Interviewer: The target is the T6SS transcription factor RovC-like DNA-binding domain-containing protein, and the binder is a 66-residue minibinder.
Target sequence: MRGDGDPIRRLFWLPEYDPAVIAVHAEPIPPSDPEAFDIAQYADMSDLAMDKLGAEFLVLDDGIHQIELQVCSGTLSNGPVRLRCDIGLFKGSEAKALTVLRLGAFRRLGRFPNSLFPPERRAPKWAVALQAYDGMVAGASHREIACVLFTEQFVREEWKGGSTFLKGRIQRLLRYGRKMVDGDYKTLLQ
Starting binder sequence: SSSEEEKEEELEKLNKEIKEVYKQLDEVMEKKKEKGGKSPELDKEIRQLLYKAAYLYMKMQAVKEQ

In silico complex, binder last:
Amino acid sequence: MRGDGDPIRRLFWLPEYDPAVIAVHAEPIPPSDPEAFDIAQYADMSDLAMDKLGAEFLVLDDGIHQIELQVCSGTLSNGPVRLRCDIGLFKGSEAKALTVLRLGAFRRLGRFPNSLFPPERRAPKWAVALQAYDGMVAGASHREIACVLFTEQFVREEWKGGSTFLKGRIQRLLRYGRKMVDGDYKTLLQ
Amino acid sequence: SSSEEEKEEELEKLNKEIKEVYKQLDEVMEKKKEKGGKSPELDKEIRQLLYKAAYLYMKMQAVKEQ
């Protein structure tokens, strides 16, 4: 079991085990290939990271919805790739198939359609976004908000080390929290 | 057999509670519109209701996974 107690996975509010995660193989291809997928084109919505075992994973997050891809071979960090995945047909296959549909829709639309995400699966993320928003209303800095949501030690290590990654996560959470409070909860809950 | 019936009853109860939260959110949002769309006091009330909705949805997920 990968990711048990992994601080990076906690940064993304990822469960230790998620049957919806698909394993992908990334093969370099020319950018002109119609199958090309290049995370640089989605820089504000993509976070590429390594888990504690050194396995590369991608979180695609449009501010409202997210999916996770585990990279089993190749890398997403070096330009356009063709993605391929293997899905066993019986155990957990429906959750993985839904992730394939979500990824396809994301590539086609540049965002995730709400119709592919039920509200009870989204609630933990919006609760965290509300906590971040409460901190901002109380006058907390983005760094102080990160300390509340993670740990002071993790933030100390990540914030100094070129923490665009952590800062970006906080900014997205704050945007989501503000949207919910301003009335967008109706569209986000559907 | 009674376990599945208990789940269904709990899910229906939770759905009713969620619908009530949405009704309350709509009422507070309407009051906010009447004040010109800016009210820190009503925004705090909206946040509390949104927390409650999130809690109820997380309970629904937990019941479904039992």
Every structure here is computed, and each change in binding is a structure prediction model's scoring of the interface, not a measurement. With the starting binder as the baseline, what happens with K32→F/L50→M/Y57→K/Q61→N, the first on helix 1 and the rest on helix 2?

Designer: This variant is predicted to bind far worse, so the baseline stays. There, K32 forms a salt bridge with target D182, L50 packs against L130, M180, V181 and Y185, Y57 lies on P119, E120 and W126, and Q61 touches E120 and R121. The model finds no reliable placement for the variant, so its new contacts can't be read. One plausible factor is Y57→K, which swaps an aromatic ring beside W126 for a charged chain, but the four substitutions can't be separated.

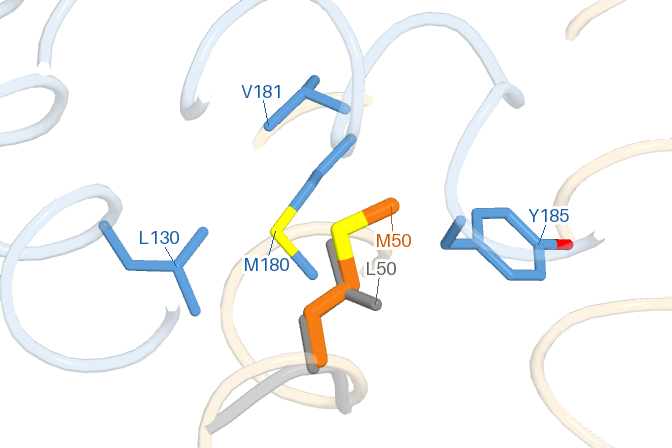
L50→M, old side chain gray and new one orange, laid onto the earlier design's pose near target residues L130, M180, V181 and Y185 in blue. Each close-up shows one of several predicted models, with close polar atoms joined by dashes; some don't hold up in repeat predictions, and the text doesn't count them.

Interviewer: Next is Y22→F/A53→L/M58→Q, with residue 22 on helix 1 and the other two on helix 2.

Designer: Predicted binding is about the same, and the baseline is kept. Residue 22 trades contact with target L189 for contact with Y185. L53 sits only loosely near W126 and L189, much as A53 does near W126. Q58 still rests on A123 and P124, as M58 does. The likely reason for so little change is that the new side chains largely find similar surfaces.

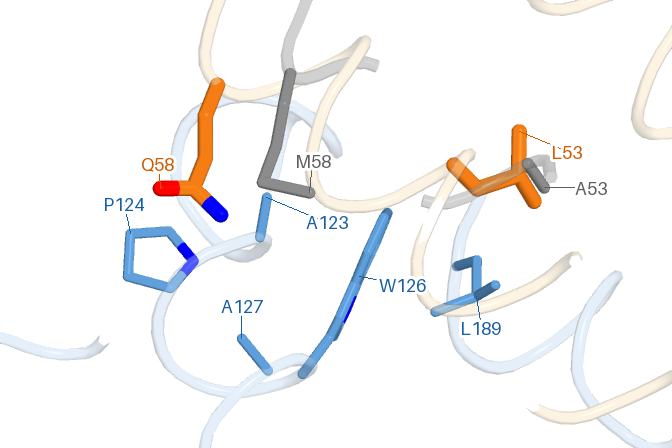
M58→Q and A53→L near target residues A123, P124, W126, A127 and L189.

Interviewer: What about K32→L/Y51→D/A54→M? Residues 51 and 54 are both on helix 2.

Designer: It is predicted to bind far worse, and the baseline stands. Y51 is a busy residue: it packs on target L130, Q131 and D134, hydrogen-bonds to D134, and also bonds to the backbone of L130 and Q131. A54 packs on W126, and K32 pairs with D182. No trustworthy pose emerges for the variant. Y51→D probably hurts by placing a negative charge near D134, though the other two substitutions may contribute.

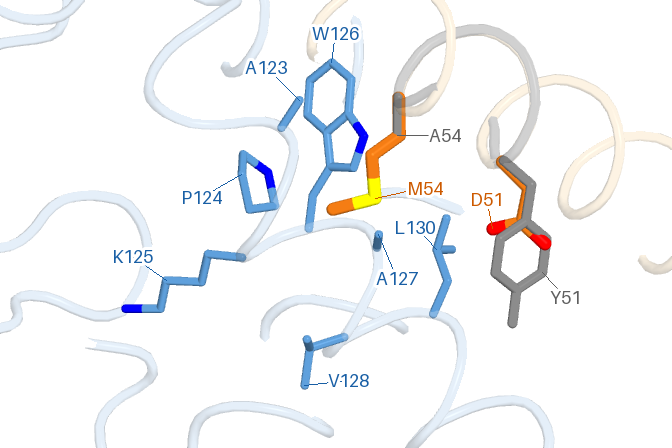
A54→M and Y51→D, laid onto the earlier design's pose, near target residues including W126, A127 and L130.

Interviewer: Now three substitutions on helix 1: Y22→F/L25→F/K32→Y.

Designer: Far worse binding is predicted, so nothing carries forward. In the baseline Y22 packs on target L189, L25 on Y185, and K32 pairs with D182. The variant's position is too uncertain to show what replaces those contacts. Losing the positive charge opposite D182 may matter. Y22→F looks a less likely culprit, since it also appears in the variant that binds about the same.

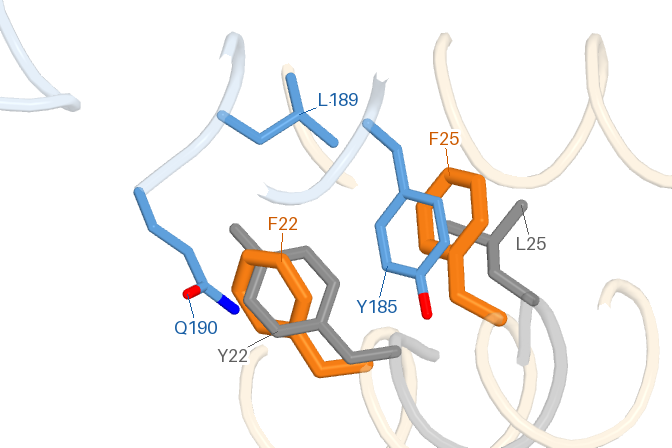
Y22→F and L25→F near target residues Y185, L189 and Q190.

Interviewer: And K32→A/I46→V/R47→E/Y51→L, where 46 and 47 are on helix 2?

Designer: This one is also predicted to bind far worse, and the baseline doesn't move. R47 packs on target Y133 and V181 and forms a salt bridge with D134, while I46 lies loosely near V181. K32 and Y51 have the contacts already described. Again the variant has no dependable pose. R47→E reverses the charge facing D134, which likely causes repulsion, but three other changes come with it.

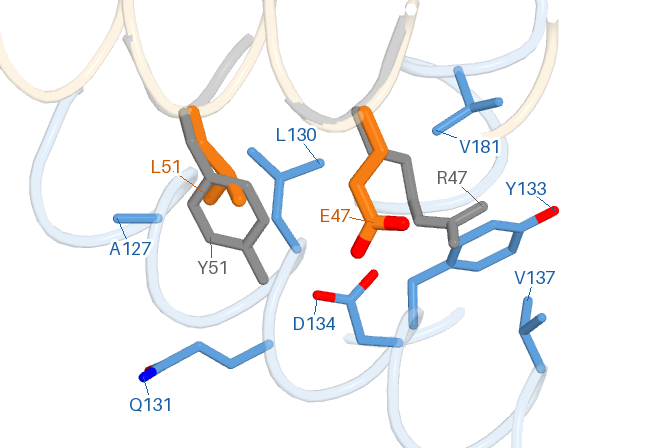
Y51→L and R47→E, laid onto the earlier design's pose, near target residues including L130, Y133, D134 and V181.

Interviewer: Then K32→S/A53→W/M58→Y/Q61→I.

Designer: The prediction is far worse binding, and the baseline remains. A53 is a small residue close to target W126, M58 covers A123 and P124, Q61 touches E120 and R121, and K32 pairs with D182. The model can't place the variant with confidence. A bulky tryptophan at 53 may crowd W126, but that is only one candidate among four.

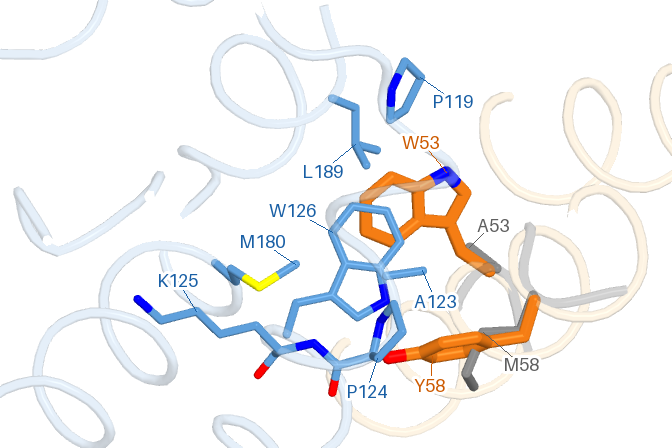
M58→Y and A53→W, laid onto the earlier design's pose, near target residues including A123, P124 and W126.

Interviewer: Next, M29→A/Y57→F/Q61→L, with 29 on helix 1.

Designer: This variant is predicted to bind better, and it becomes the new baseline. F57 keeps Y57's contacts with target P119, E120 and W126 and adds A123 and L189. L61 holds on to E120 and R121. A29 gives up most of M29's packing on G183 and Y185. Elsewhere Y22 gains Y185, including a hydrogen bond to its backbone, E65 gains a salt bridge with R121, and K32 loses its salt bridge with D182. The broader greasy contact at 57 may help, but the three substitutions arrive together.

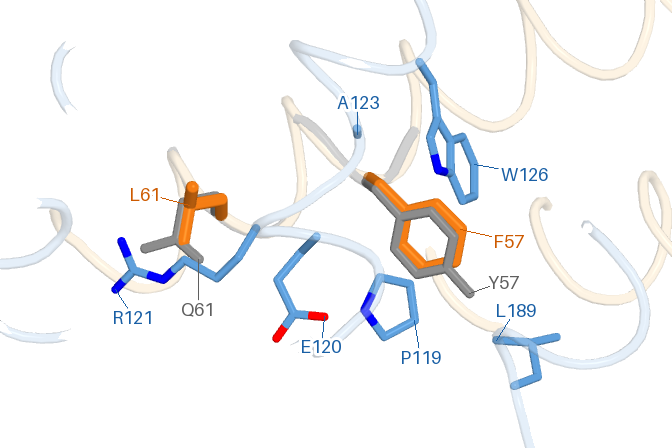
Y57→F and Q61→L, with the old binder laid onto the new pose, near target residues including P119, E120, A123 and W126.

Interviewer: On that new baseline, what does Y22→F/K32→R/A53→K/L61→G do?

Designer: It is predicted to bind far better and becomes the baseline in its turn. R32 hydrogen-bonds to the backbone of target V181 and D182, where K32 has only loose contact. K53 stays on W126 and adds a hydrogen bond to the backbone of Y185. F22 and G61 lose most of their contacts. The binder also shifts, bringing E8, near the start of helix 1, onto P113 and into hydrogen bonds with N114, while K64 loses its salt bridge with E120. The new polar contacts plausibly outweigh the losses, but no single substitution can claim the gain.

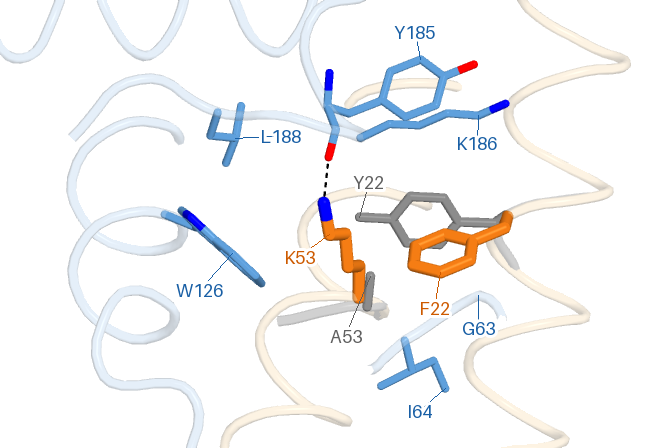
Y22→F and A53→K, with the old binder laid onto the new pose, near target residues including G63, I64, W126 and Y185.

Interviewer: From there, K19→E/R32→H/R47→E/L50→M?

Designer: Far worse, by prediction, so the baseline holds. In it, K19 packs on target I64 and hydrogen-bonds to the backbone of D62, and R32 bonds to the backbone of V181 and D182. R47 pairs with D134, and L50 fills its greasy patch. The variant has no reliable pose. R47→E again sets like charges against each other at D134, a likely but unisolated problem.

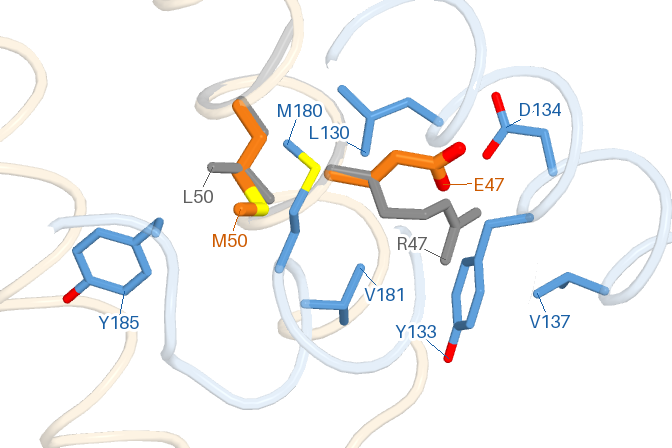
L50→M and R47→E, laid onto the earlier design's pose, near target residues including L130, D134, M180 and V181.

Interviewer: How about E8→D/L11→F/L50→I, the first two on helix 1?

Designer: That is predicted to bind far worse, and the baseline stays. E8 packs on target P113 and N114 and hydrogen-bonds with N114 and S115; L11 packs on the same N114 and S115. Neither D8 nor F11 keeps a lasting contact. I50 still meets L130 and M180, but exchanges V181 and Y185 for L189. The pose moves, and N15 and I18 lose I64. Aspartate is shorter than glutamate, which may leave it out of reach.

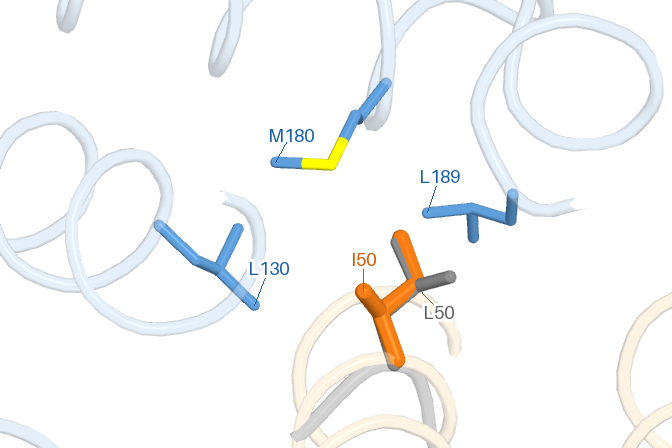
L50→I, with the old binder laid onto the new pose, near target residues L130, M180 and L189.

Interviewer: F22→Y/R47→H/Y51→E comes next.

Designer: Far worse binding is predicted, with no change of baseline. F22 only skims target G63 and I64, whereas R47 and Y51 both engage D134. The model offers no firm pose for the variant. Y51→E probably suffers from a negative charge close to D134, although R47→H alters the same area.

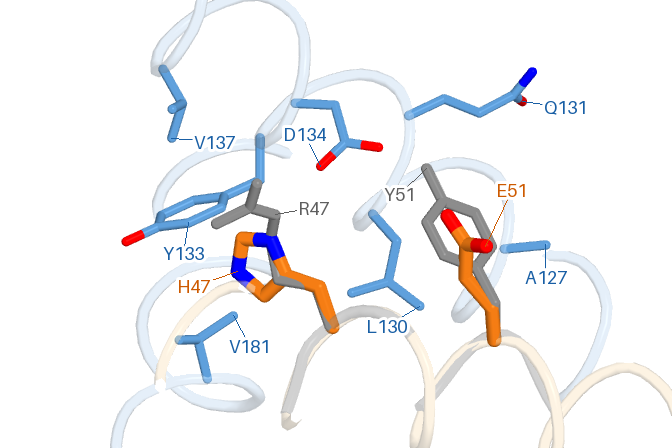
Y51→E and R47→H, laid onto the earlier design's pose, near target residues including L130, Q131, Y133 and D134.

Interviewer: And E12→T/Y51→M/K64→R, with 12 on helix 1 and 64 on helix 2?

Designer: The variant is predicted to bind far worse and is dropped. T12 loses E12's hydrogen bond to target N114. M51 packs on A127, L130 and Q131 but makes none of Y51's hydrogen bonds, perhaps because its side chain is far less polar. R64 keeps its bonds to the backbone of F117 and P118, yet loses H65 and N114. The pose shifts too, and E8 leaves P113 and its hydrogen bonds with N114.

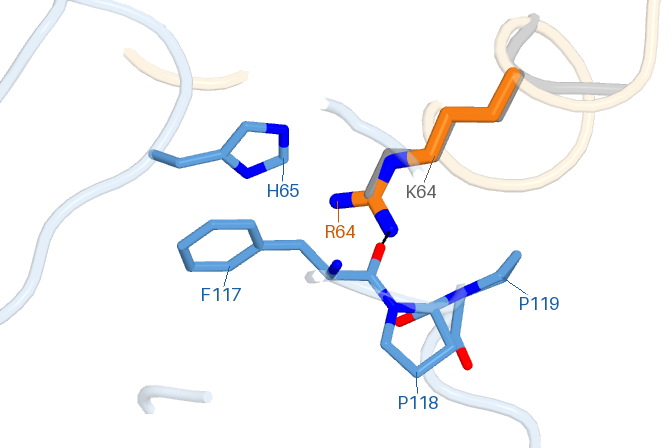
K64→R, with the old binder laid onto the new pose, near target residues H65, F117, P118 and P119.

Interviewer: What about F22→L/L25→E/D43→E/M60→V, where 43 and 60 are on helix 2?

Designer: It is predicted to bind worse, a plain loss, so the baseline is unchanged. E25 still packs on target Y185, and its own backbone hydrogen-bonds there. E43 keeps V181 and gains a hydrogen bond to Y133, but comes close to D182, where like charges may repel. V60 moves from N114 to E120, and L22 has no stable contact. The pose shifts, and E8 again loses P113 and N114.

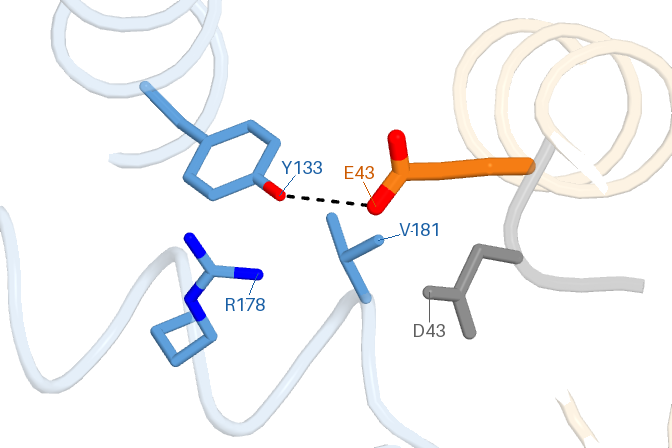
D43→E near target residues Y133, R178 and V181.

Interviewer: Now L11→I/K19→Q/Y51→M.

Designer: This is predicted to bind far worse, and the baseline stays put. I11 and Q19 lose the steady contacts that L11 makes with target N114 and S115 and K19 makes with D62 and I64. M51 packs on A127 and L130 without Y51's hydrogen bonds. As the pose shifts, E8 gives up P113 and N114, while K64 pairs with E120. Losing the polar part of Y51 is a reasonable suspect, but not an isolated one.

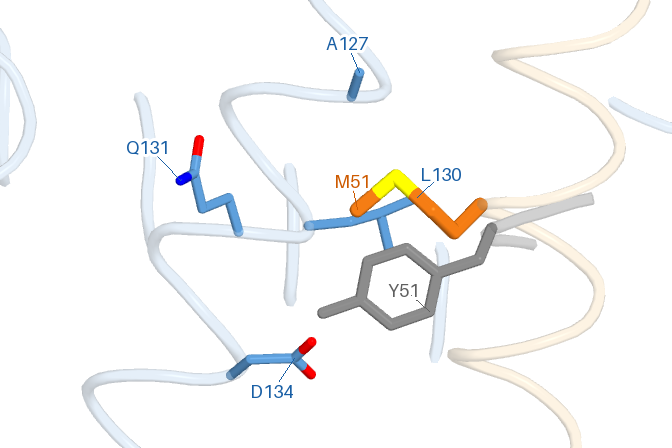
Y51→M near target residues A127, L130, Q131 and D134.

Interviewer: And I18→E/A29→F/L50→Y?

Designer: Far worse again, according to the prediction, and the baseline is kept. I18 packs on target I64, A29 lies loosely by Y185, and L50 packs on L130, M180, V181 and Y185. No credible pose is found for the variant. I18→E likely suits I64 poorly, since it replaces a greasy side chain with a charged one, but the larger rings at 29 and 50 could also be to blame.

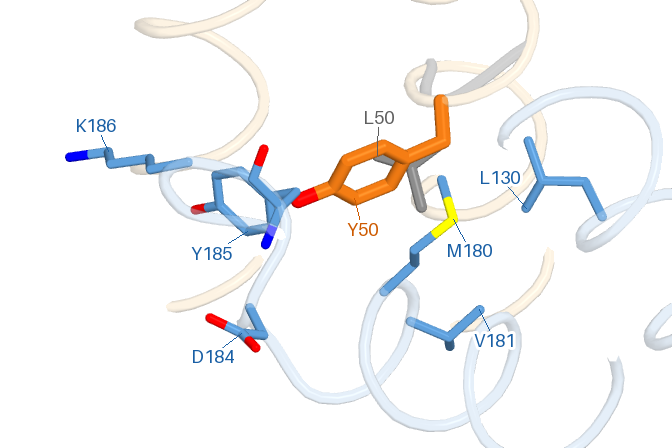
L50→Y, laid onto the earlier design's pose, near target residues including L130, M180, V181 and Y185.

Interviewer: So which design finishes on top?

Designer: The baseline set by Y22→F/K32→R/A53→K/L61→G, which also carries M29→A and Y57→F from the step before. It is predicted to bind far better than the starting design.
Final binder sequence: SSSEEEKEEELEKLNKEIKEVFKQLDEVAEKRKEKGGKSPELDKEIRQLLYKKAYLFMKMGAVKEQ

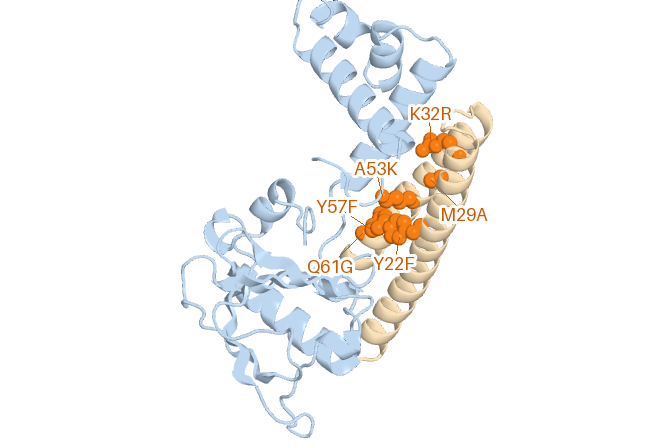
The whole final complex, with the target pale blue, the binder pale orange and the side chains that differ from the start shown as orange spheres.

Interviewer: What does this target want from a binder?

Designer: The predictions favor a greasy, tightly filled center on helix 2. Leucine at 50 suits target L130, M180, V181 and Y185; methionine, isoleucine and tyrosine there all appear in far worse variants. An aromatic at 57 suits W126, with phenylalanine in both improved designs.

Around D134, they favor arginine at 47 and tyrosine at 51. Every variant that changes either is far worse, so acidic residues there look especially unwise, though other substitutions always come along.

At 32, arginine reaches the backbone of V181 and D182, and the uncharged replacements all fall in far worse variants. Lysine at 53 goes with a gain, while tryptophan goes with a loss. On helix 1, glutamate at 8, leucine at 11 and lysine at 19 appear worth keeping for the P113–S115 stretch and the D62–I64 loop, as does a greasy residue at 18.

Positions 22 and 61 look more forgiving: phenylalanine at 22 and glycine at 61 both sit in the best design with few contacts. Since no substitution is tested alone, these are leanings, not rules.